# Reshaping a Two-Helix Minibinder on a Nucleotidyltransferase Domain

## The starting design and how it sits

The target is the polymerase beta nucleotidyltransferase domain-containing protein from *Thermodesulforhabdus norvegica*. Domains of this family typically use acidic residues to hold the metal ions needed for nucleotide transfer.

Target sequence: MDKERGLQAAIDILKERGAKRIVLFGSTAKGTHGRHSDIDLACEGIPPAQFFKVLGELLFTTGESIDLVDMREVKGTLRRRIEREGVLLYETK

The binder is a 64-residue minibinder that meets the target with two helices and the loop between them.

Starting design: QLSELMRRRIAEFREQVSEFSEEEARKIGFKAFRTAARESGELSRESMKEARRLAEEVVEEYNQ

The predicted pose of the binder on its target:
Amino acid sequence: MDKERGLQAAIDILKERGAKRIVLFGSTAKGTHGRHSDIDLACEGIPPAQFFKVLGELLFTTGESIDLVDMREVKGTLRRRIEREGVLLYETK
Amino acid sequence: QLSELMRRRIAEFREQVSEFSEEEARKIGFKAFRTAARESGELSRESMKEARRLAEEVVEEYNQ
């Protein structure tokens, strides 16, 4: 699965699992990624009890190296980076 | 030393590790702990080794 299709599959999985907001950040958001770069995603709305199940689904379904963070648990420098550099991929109304 | 995010992820992983095969759990744990280390500003060769060690330790504890 190529990276663009893998990213779309990840978005679909996160939406299916209840994500209310999905933001792409890191090197992929900045267009500096290599073929082996992680896809860095931040989301809101995934229950903590499902975090590892969702992460596993992302990794094994897409075959991509995906980092997932929950925006409700992110603070400080990382939060500011995501807010400054992130690309909004999905948000419910 | 460990960030609040890292500590929370470790605790959550210990509660959820039984949902995965051993191979799956190691990969998922390593990825999650590496992400927490990176986002706390502590990403280094040493923190990557620690993330892998912690993931393996949790999986081994579950299998024993």

The structures described here are computed models, and whether each change helped or hurt binding was likewise judged by calculation, not by experiment.

In the starting model, the target's F52 lay at the center of the interface. Binder residues R9, E12, F13 and Q16 on helix 1, F20 in the loop, and I28 and A32 on helix 2 all touched it. Q16 also hydrogen-bonded through its side chain to the backbone of P48. Further along, E24, K27 and I28 packed against the target's F60.

Charge shaped the rest. Binder residues K31, R34 and R38 formed salt bridges with an acidic patch on the target, made up of D38, D40 and D67. R9 paired with the target's E73, E4 paired with its K75, and E39 rested against V69 and L78.

## Helix 1 against the loop and F52

The first design carried Q16M/I28A/E39S, and it was predicted to bind more weakly than the starting design, which remained the baseline. Q16 had bonded to the P48 backbone and packed on A49 and F52, I28 had filled space among F52, G56 and F60, and E39 had touched V69 and L78. The variant could not be placed reliably, so its new contacts are unknown. All three side chains lost size or hydrogen-bonding ability, which may have contributed, but the shares cannot be separated.

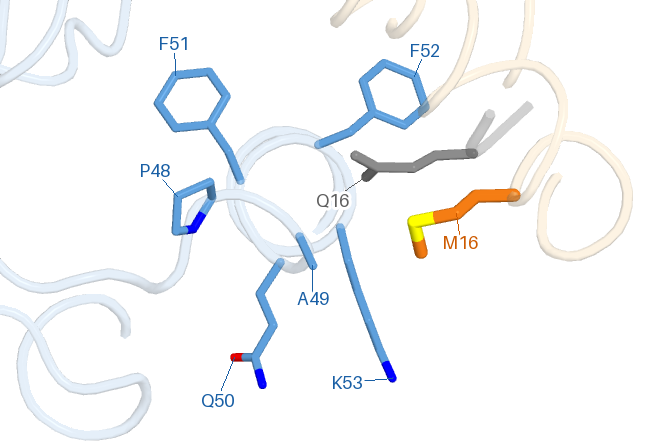
Q16M near target residues P48, A49, Q50, F51, F52 and K53, with the old side chain in gray, the new one in orange and the target in blue. Only one of the repeated predictions is pictured each time, with dashes for its possible hydrogen bonds; the text counts only contacts that most of the models share.

The next design made one substitution, F13T, on helix 1. It was favored by the calculation and became the baseline. F13 had packed its ring on the target's F52, and T13 hardly reached it. R9 also lost its contact with F51 and its salt bridge with E73. In return, Q16 bonded to the F51 backbone and packed on Q50, while V17 settled on F52. The smaller threonine may have left its neighbors more room.

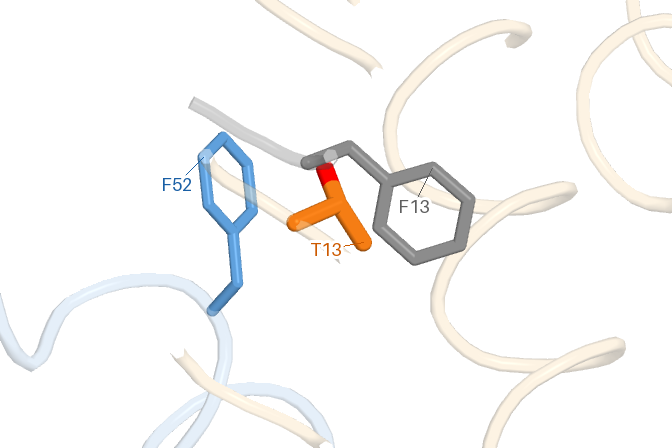
F13T beside target residue F52.

Q16F then replaced the amide at position 16 with an aromatic ring. The predicted effect was strongly negative, and the baseline did not change. Q16 had by now formed side-chain hydrogen bonds to the backbone of P48, A49, F51 and F52. Phenylalanine's side chain cannot form such bonds, a likely reason for the drop, although the model gave no dependable position for F16.

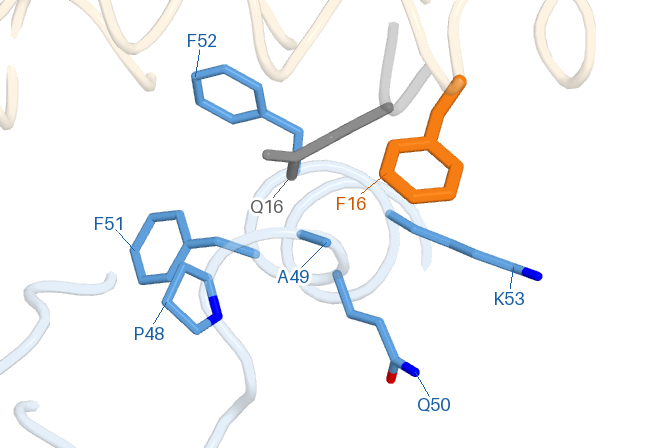
Q16F near target residues P48, A49, Q50, F51, F52 and K53.

## The loop, F60 and the acidic patch

F20N/I28K/K31L changed the loop and two positions on helix 2. This design was expected to be a much weaker binder, so the baseline was kept. F20 had packed on K53, G56 and F60, and I28 on F52, G56 and F60. K31 had paired with D38 and D67 and bonded to S65. The substitutions put polar or charged groups where nonpolar ones had been, and removed a positive charge facing two acids. That mismatch plausibly weakened the fit, but no reliable pose emerged to show how.

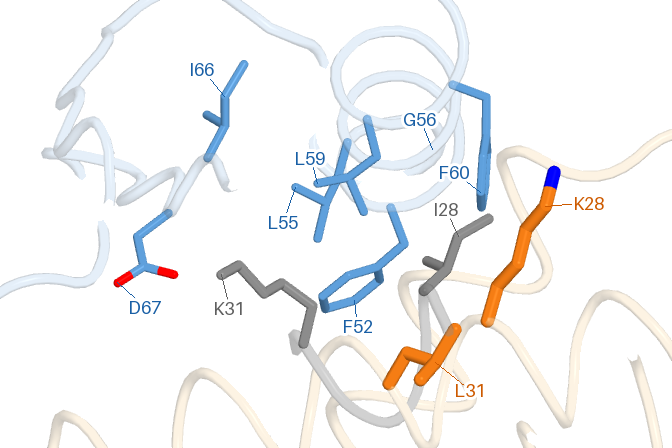
K31L and I28K, laid onto the earlier design's pose, near target residues F52, L55, G56, L59, F60, I66 and D67.

Q16W/K27L/T35A was heavily disfavored by the calculation, again leaving the baseline in place. W16 kept one side-chain hydrogen bond, to the A49 backbone, where Q16 had made four, and it packed on K53. L27 touched L59 as well as F60, and A35 moved onto F51. Elsewhere, K31 lost its salt bridge with D38 and its bond to S65. The lost polar contacts may have outweighed the added nonpolar ones, though no single substitution can be blamed.

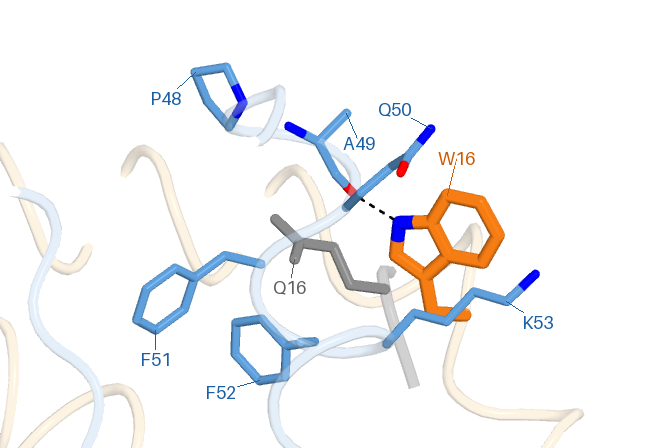
Q16W near target residues P48, A49, Q50, F51, F52 and K53.

## Helix 2 over F52

A32G removed a single methyl group from helix 2. The design was predicted to bind more tightly, and G32 joined the baseline. A32 had packed on F52, while G32 only grazed F52 and L55. Around it, F33 gained contact with F52, T35 with V69, and Q16 with the K53 backbone, though R9 let go of F52. Glycine usually makes a helix less stable, so the gain probably came from the smaller size letting nearby residues settle differently.

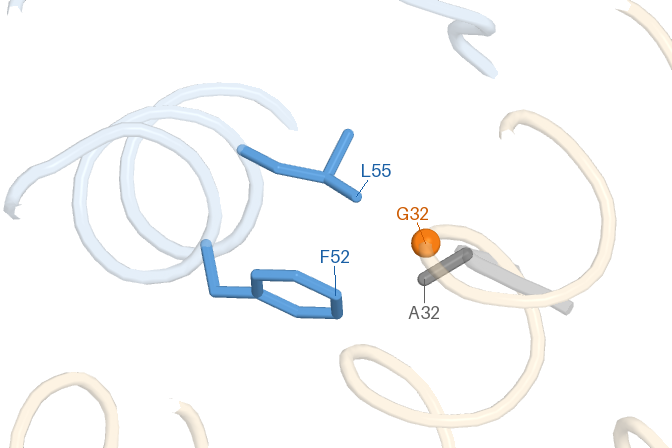
A32G beside target residues F52 and L55.

Q16N/K27E/E39W spread its changes over both helices. It was predicted to bind far more weakly, and the baseline stood. Q16 had been bonding to five backbone positions, from P48 to K53, and K27 had packed on F60. E39 had touched V69, E73 and V74 and bonded through its side chain to the D70 backbone. Asparagine is polar like glutamine but shorter, so it may not have reached as far. The variant's pose was too uncertain to test this, and the other two changes confuse the picture.

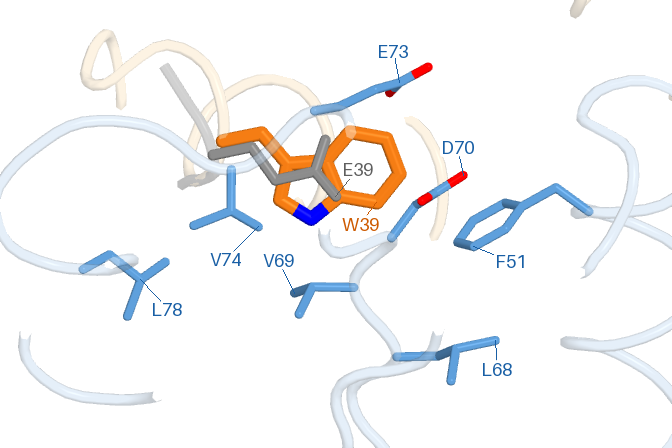
E39W near target residues F51, L68, V69, D70, E73, V74 and L78.

V17A/I28V/F33L trimmed three nonpolar side chains. The calculation strongly disfavored it, and the baseline was retained. V17, I28 and F33 had all touched the target's F52, with I28 also reaching L55, G56 and F60. Shrinking all three at once may have left too little nonpolar surface around F52. Since the variant had no trustworthy pose, the contacts cannot confirm this or single out one position.

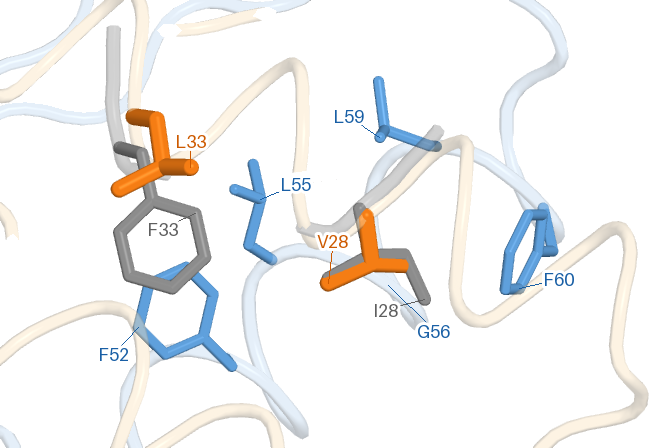
I28V and F33L near target residues F52, L55, G56, L59 and F60.

## Both helices around F51, F52 and E73

R9Y swapped a positive charge on helix 1 for an aromatic ring with a hydroxyl. It was expected to be a much weaker binder, and R9 stayed in the baseline. In that baseline, R9 had no steady contact with the target, and Y9 could not be placed with confidence. The contacts therefore do not explain the size of the predicted loss.

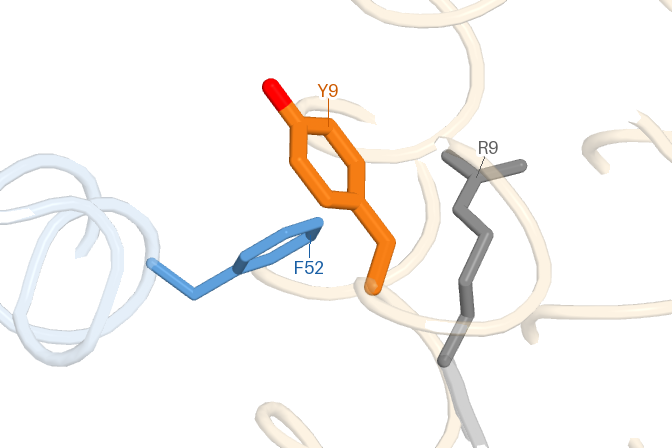
R9Y, laid onto the earlier design's pose, beside target residue F52.

E12D/T13F/I28V shortened an acid, returned phenylalanine to position 13 and trimmed position 28. The predicted effect was positive, and all three substitutions entered the baseline. D12 packed on P48 and F52, where E12 had made no steady contact. F13 packed on F52, as T13 had. V28 kept L55 but gave up F52, G56 and F60. Nearby, R8 formed a salt bridge with E73, L5 packed on E73 and R9 on F51, while V17 left F52. The new helix 1 contacts may have made up for those lost at position 28, but the three changes were not tested apart.

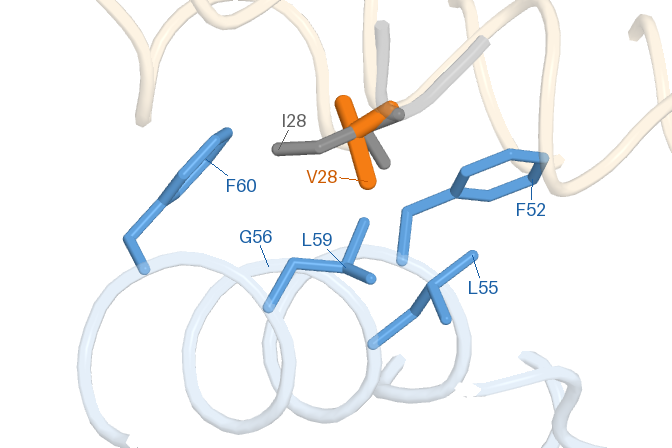
I28V near target residues F52, L55, G56, L59 and F60.

F13W/E19Y/V28S followed, with two larger aromatic residues on helix 1 and a small polar one on helix 2. It was predicted to weaken binding severely, so the baseline was unchanged. F13 had packed on F52, V28 on L55, and E19 had only brushed K53. Serine is a poor match for a nonpolar neighbor such as L55, which may be part of the reason. The pose was unreliable, and the bulkier residues may have mattered as well.

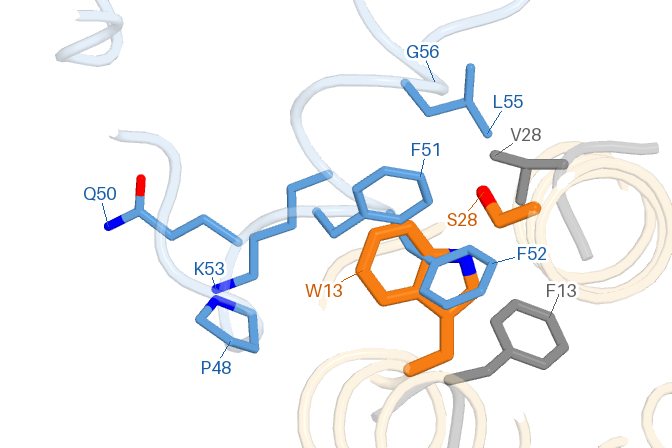
V28S and F13W, laid onto the earlier design's pose, near target residues P48, Q50, F51, F52, K53, L55 and G56.

F13Y/E19F/F20R was also heavily disfavored by the calculation, and the baseline carried on. Y13 still packed on F52, and F19 found no steady partner. R20 held G56 and F60 but lost F52. V28 gained F52 and F60, while D12 lost P48 and R38 lost F25. Replacing F20's nonpolar ring with a charged chain beside the target's aromatics is a plausible cost, though not an isolated one.

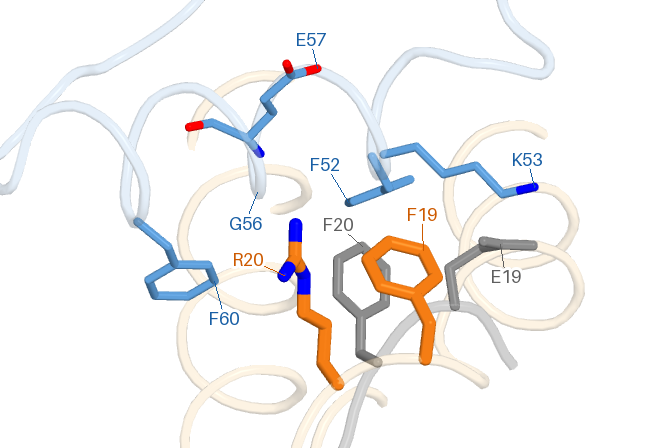
F20R and E19F near target residues F52, K53, G56, E57 and F60.

## The V69 side of helix 2

E39L, made alone, was predicted to bind more weakly, and E39 remained in the baseline. E39 had packed on V69, E73 and V74 and bonded to the D70 backbone. L39 packed on V69 and L78, with no hydrogen bond. R9 regained its salt bridge with E73, K31 packed on I66 and T35 bonded to D67, but T35 lost V69 and R38 lost F25. Leucine's side chain cannot hydrogen-bond, so losing the link to D70 may have cost more than the new contacts returned.

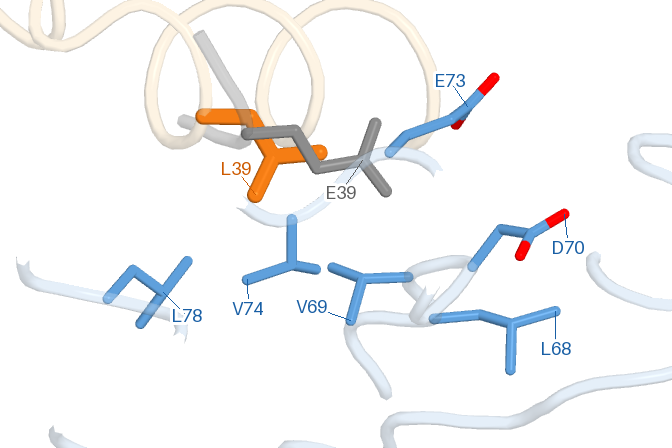
E39L near target residues L68, V69, D70, E73, V74 and L78.

E39K reversed the charge at the same position. This design was expected to be a far weaker binder, and the baseline held. K39 packed on F25, V69 and L78 and formed a salt bridge with D40, while R9 paired with E73 again. The hydrogen bond to D70 disappeared, as did the contacts of D12 with P48 and of R38 with F25. On charge alone, lysine facing D40 looks reasonable, so the contacts do not fully account for such a large drop.

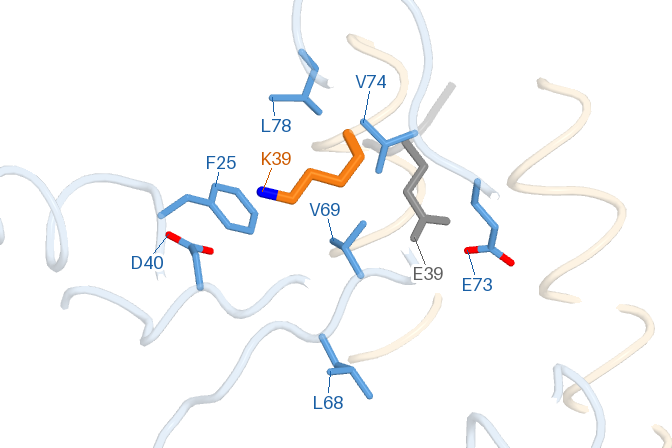
E39K near target residues F25, D40, L68, V69, E73, V74 and L78.

T35P put a proline within helix 2. The predicted effect was strongly negative, and T35 was kept. T35 had packed on V69, and P35 had no dependable pose. Proline lacks the backbone hydrogen that helices use for their internal bonding, so the helix itself may have been disturbed.

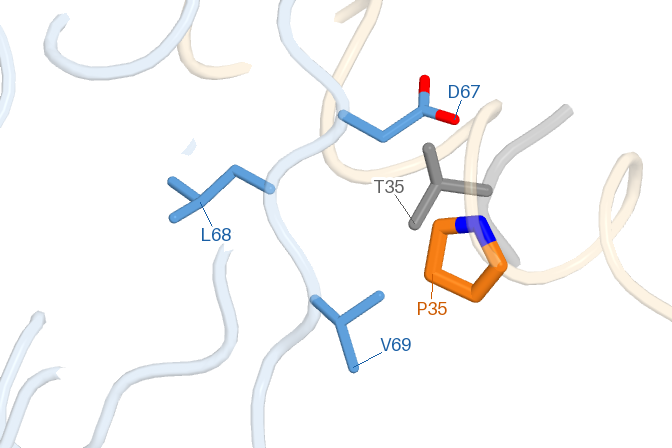
T35P, laid onto the earlier design's pose, near target residues D67, L68 and V69.

R9Y/K27I/E39L combined changes on both helices. It was predicted to strengthen binding, and all three substitutions were carried forward. Y9 packed on F51, F52 and E73 and hydrogen-bonded to E73. I27 packed on F60, which K27 had hardly touched. L39 kept V69, E73 and V74 but not the bond to D70, and V28 gained F52 and F60, while D12 lost P48. The added nonpolar contact may have offset the lost hydrogen bond. R9Y and E39L had each been disfavored alone, R9Y in an earlier baseline, so the benefit seems to depend on the combination or its setting.

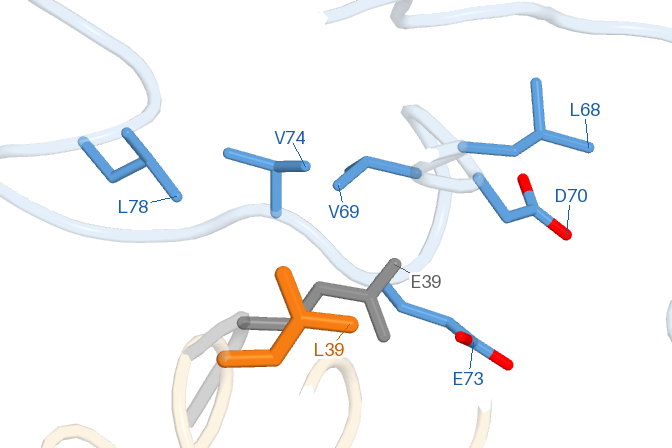
E39L near target residues L68, V69, D70, E73, V74 and L78.

## The loop flanks and F33

E19G/E22P/F33L altered both sides of the loop and a helix 2 position facing F52. It was predicted to bind about as well as the baseline, which was left as it was. G19 lost the contact with K53, but Q16 picked one up. Position 22 had no steady contact before or after. L33 only skimmed F52, where F33 had packed. Leucine is still nonpolar, which may have softened that change, though small effects could also have canceled out.

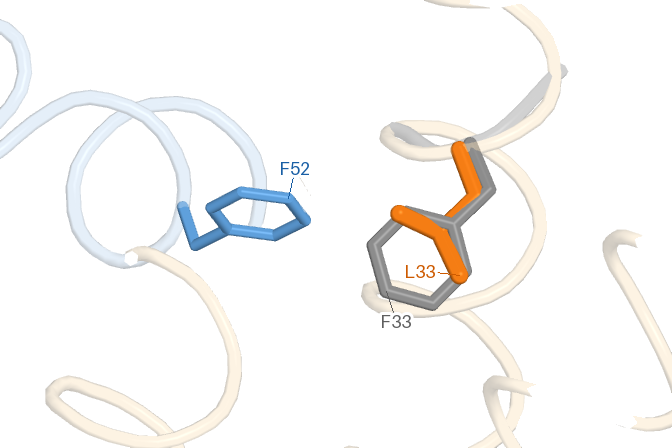
F33L beside target residue F52.

## The best design

The best design overall was the one that introduced R9Y/K27I/E39L. Relative to the start, it carried R9Y/E12D/K27I/I28V/A32G/E39L, with phenylalanine back at position 13. It was predicted to bind far more tightly than the starting design, and its modelled interface was confident.

Final design: QLSELMRRYIADFREQVSEFSEEEARIVGFKGFRTAARLSGELSRESMKEARRLAEEVVEEYNQ

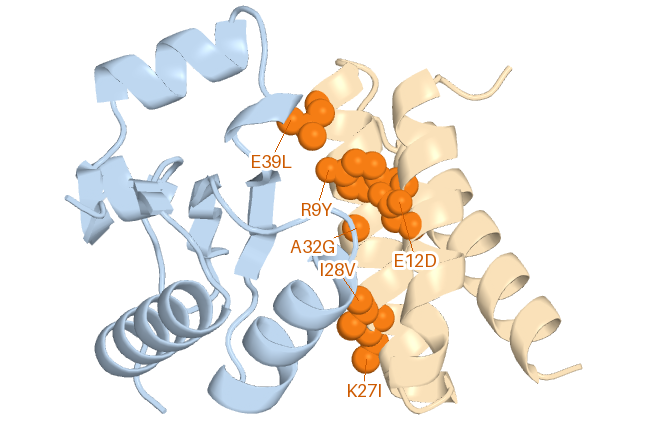
The whole final complex, with the target in pale blue, the binder in pale orange and the side chains that differ from the start as orange spheres.

## What this target wants from a binder

The predictions favor a nonpolar binder surface around the target's F52 and F60, with polar groups placed precisely at its edges. On helix 1, Q16 is the clearest anchor. Its side chain bonded to the backbone of target residues 48 to 53, and phenylalanine alone there was strongly disfavored. Methionine, tryptophan and asparagine appeared only in disfavored combinations.

Position 13 is less settled. Threonine was favored in the starting design, yet phenylalanine returned in a favored trio. Position 9 also depends on its surroundings: tyrosine reached F51, F52 and E73 in the best design but was disfavored alone earlier.

F20 is best left aromatic on present evidence, since its polar and charged replacements appeared only in strongly disfavored groups. Position 28 suits a nonpolar side chain. Valine appeared in both favored and disfavored designs, while lysine and serine appeared only in disfavored ones. At position 32, glycine was favored on its own.

Toward the acidic patch, K31, R34 and R38 supply the positive charge that D38, D40 and D67 call for. Only K31 was tested, within a disfavored group. Position 39 needs contact with V69, E73 and V74. Leucine worked there alongside Y9 and I27 but not alone, and lysine was strongly disfavored. Proline at position 35 is best avoided.

The broader lesson is to protect side chains that already do several jobs, to match nonpolar with nonpolar and charge with opposite charge, and to retest a substitution when its neighbors change.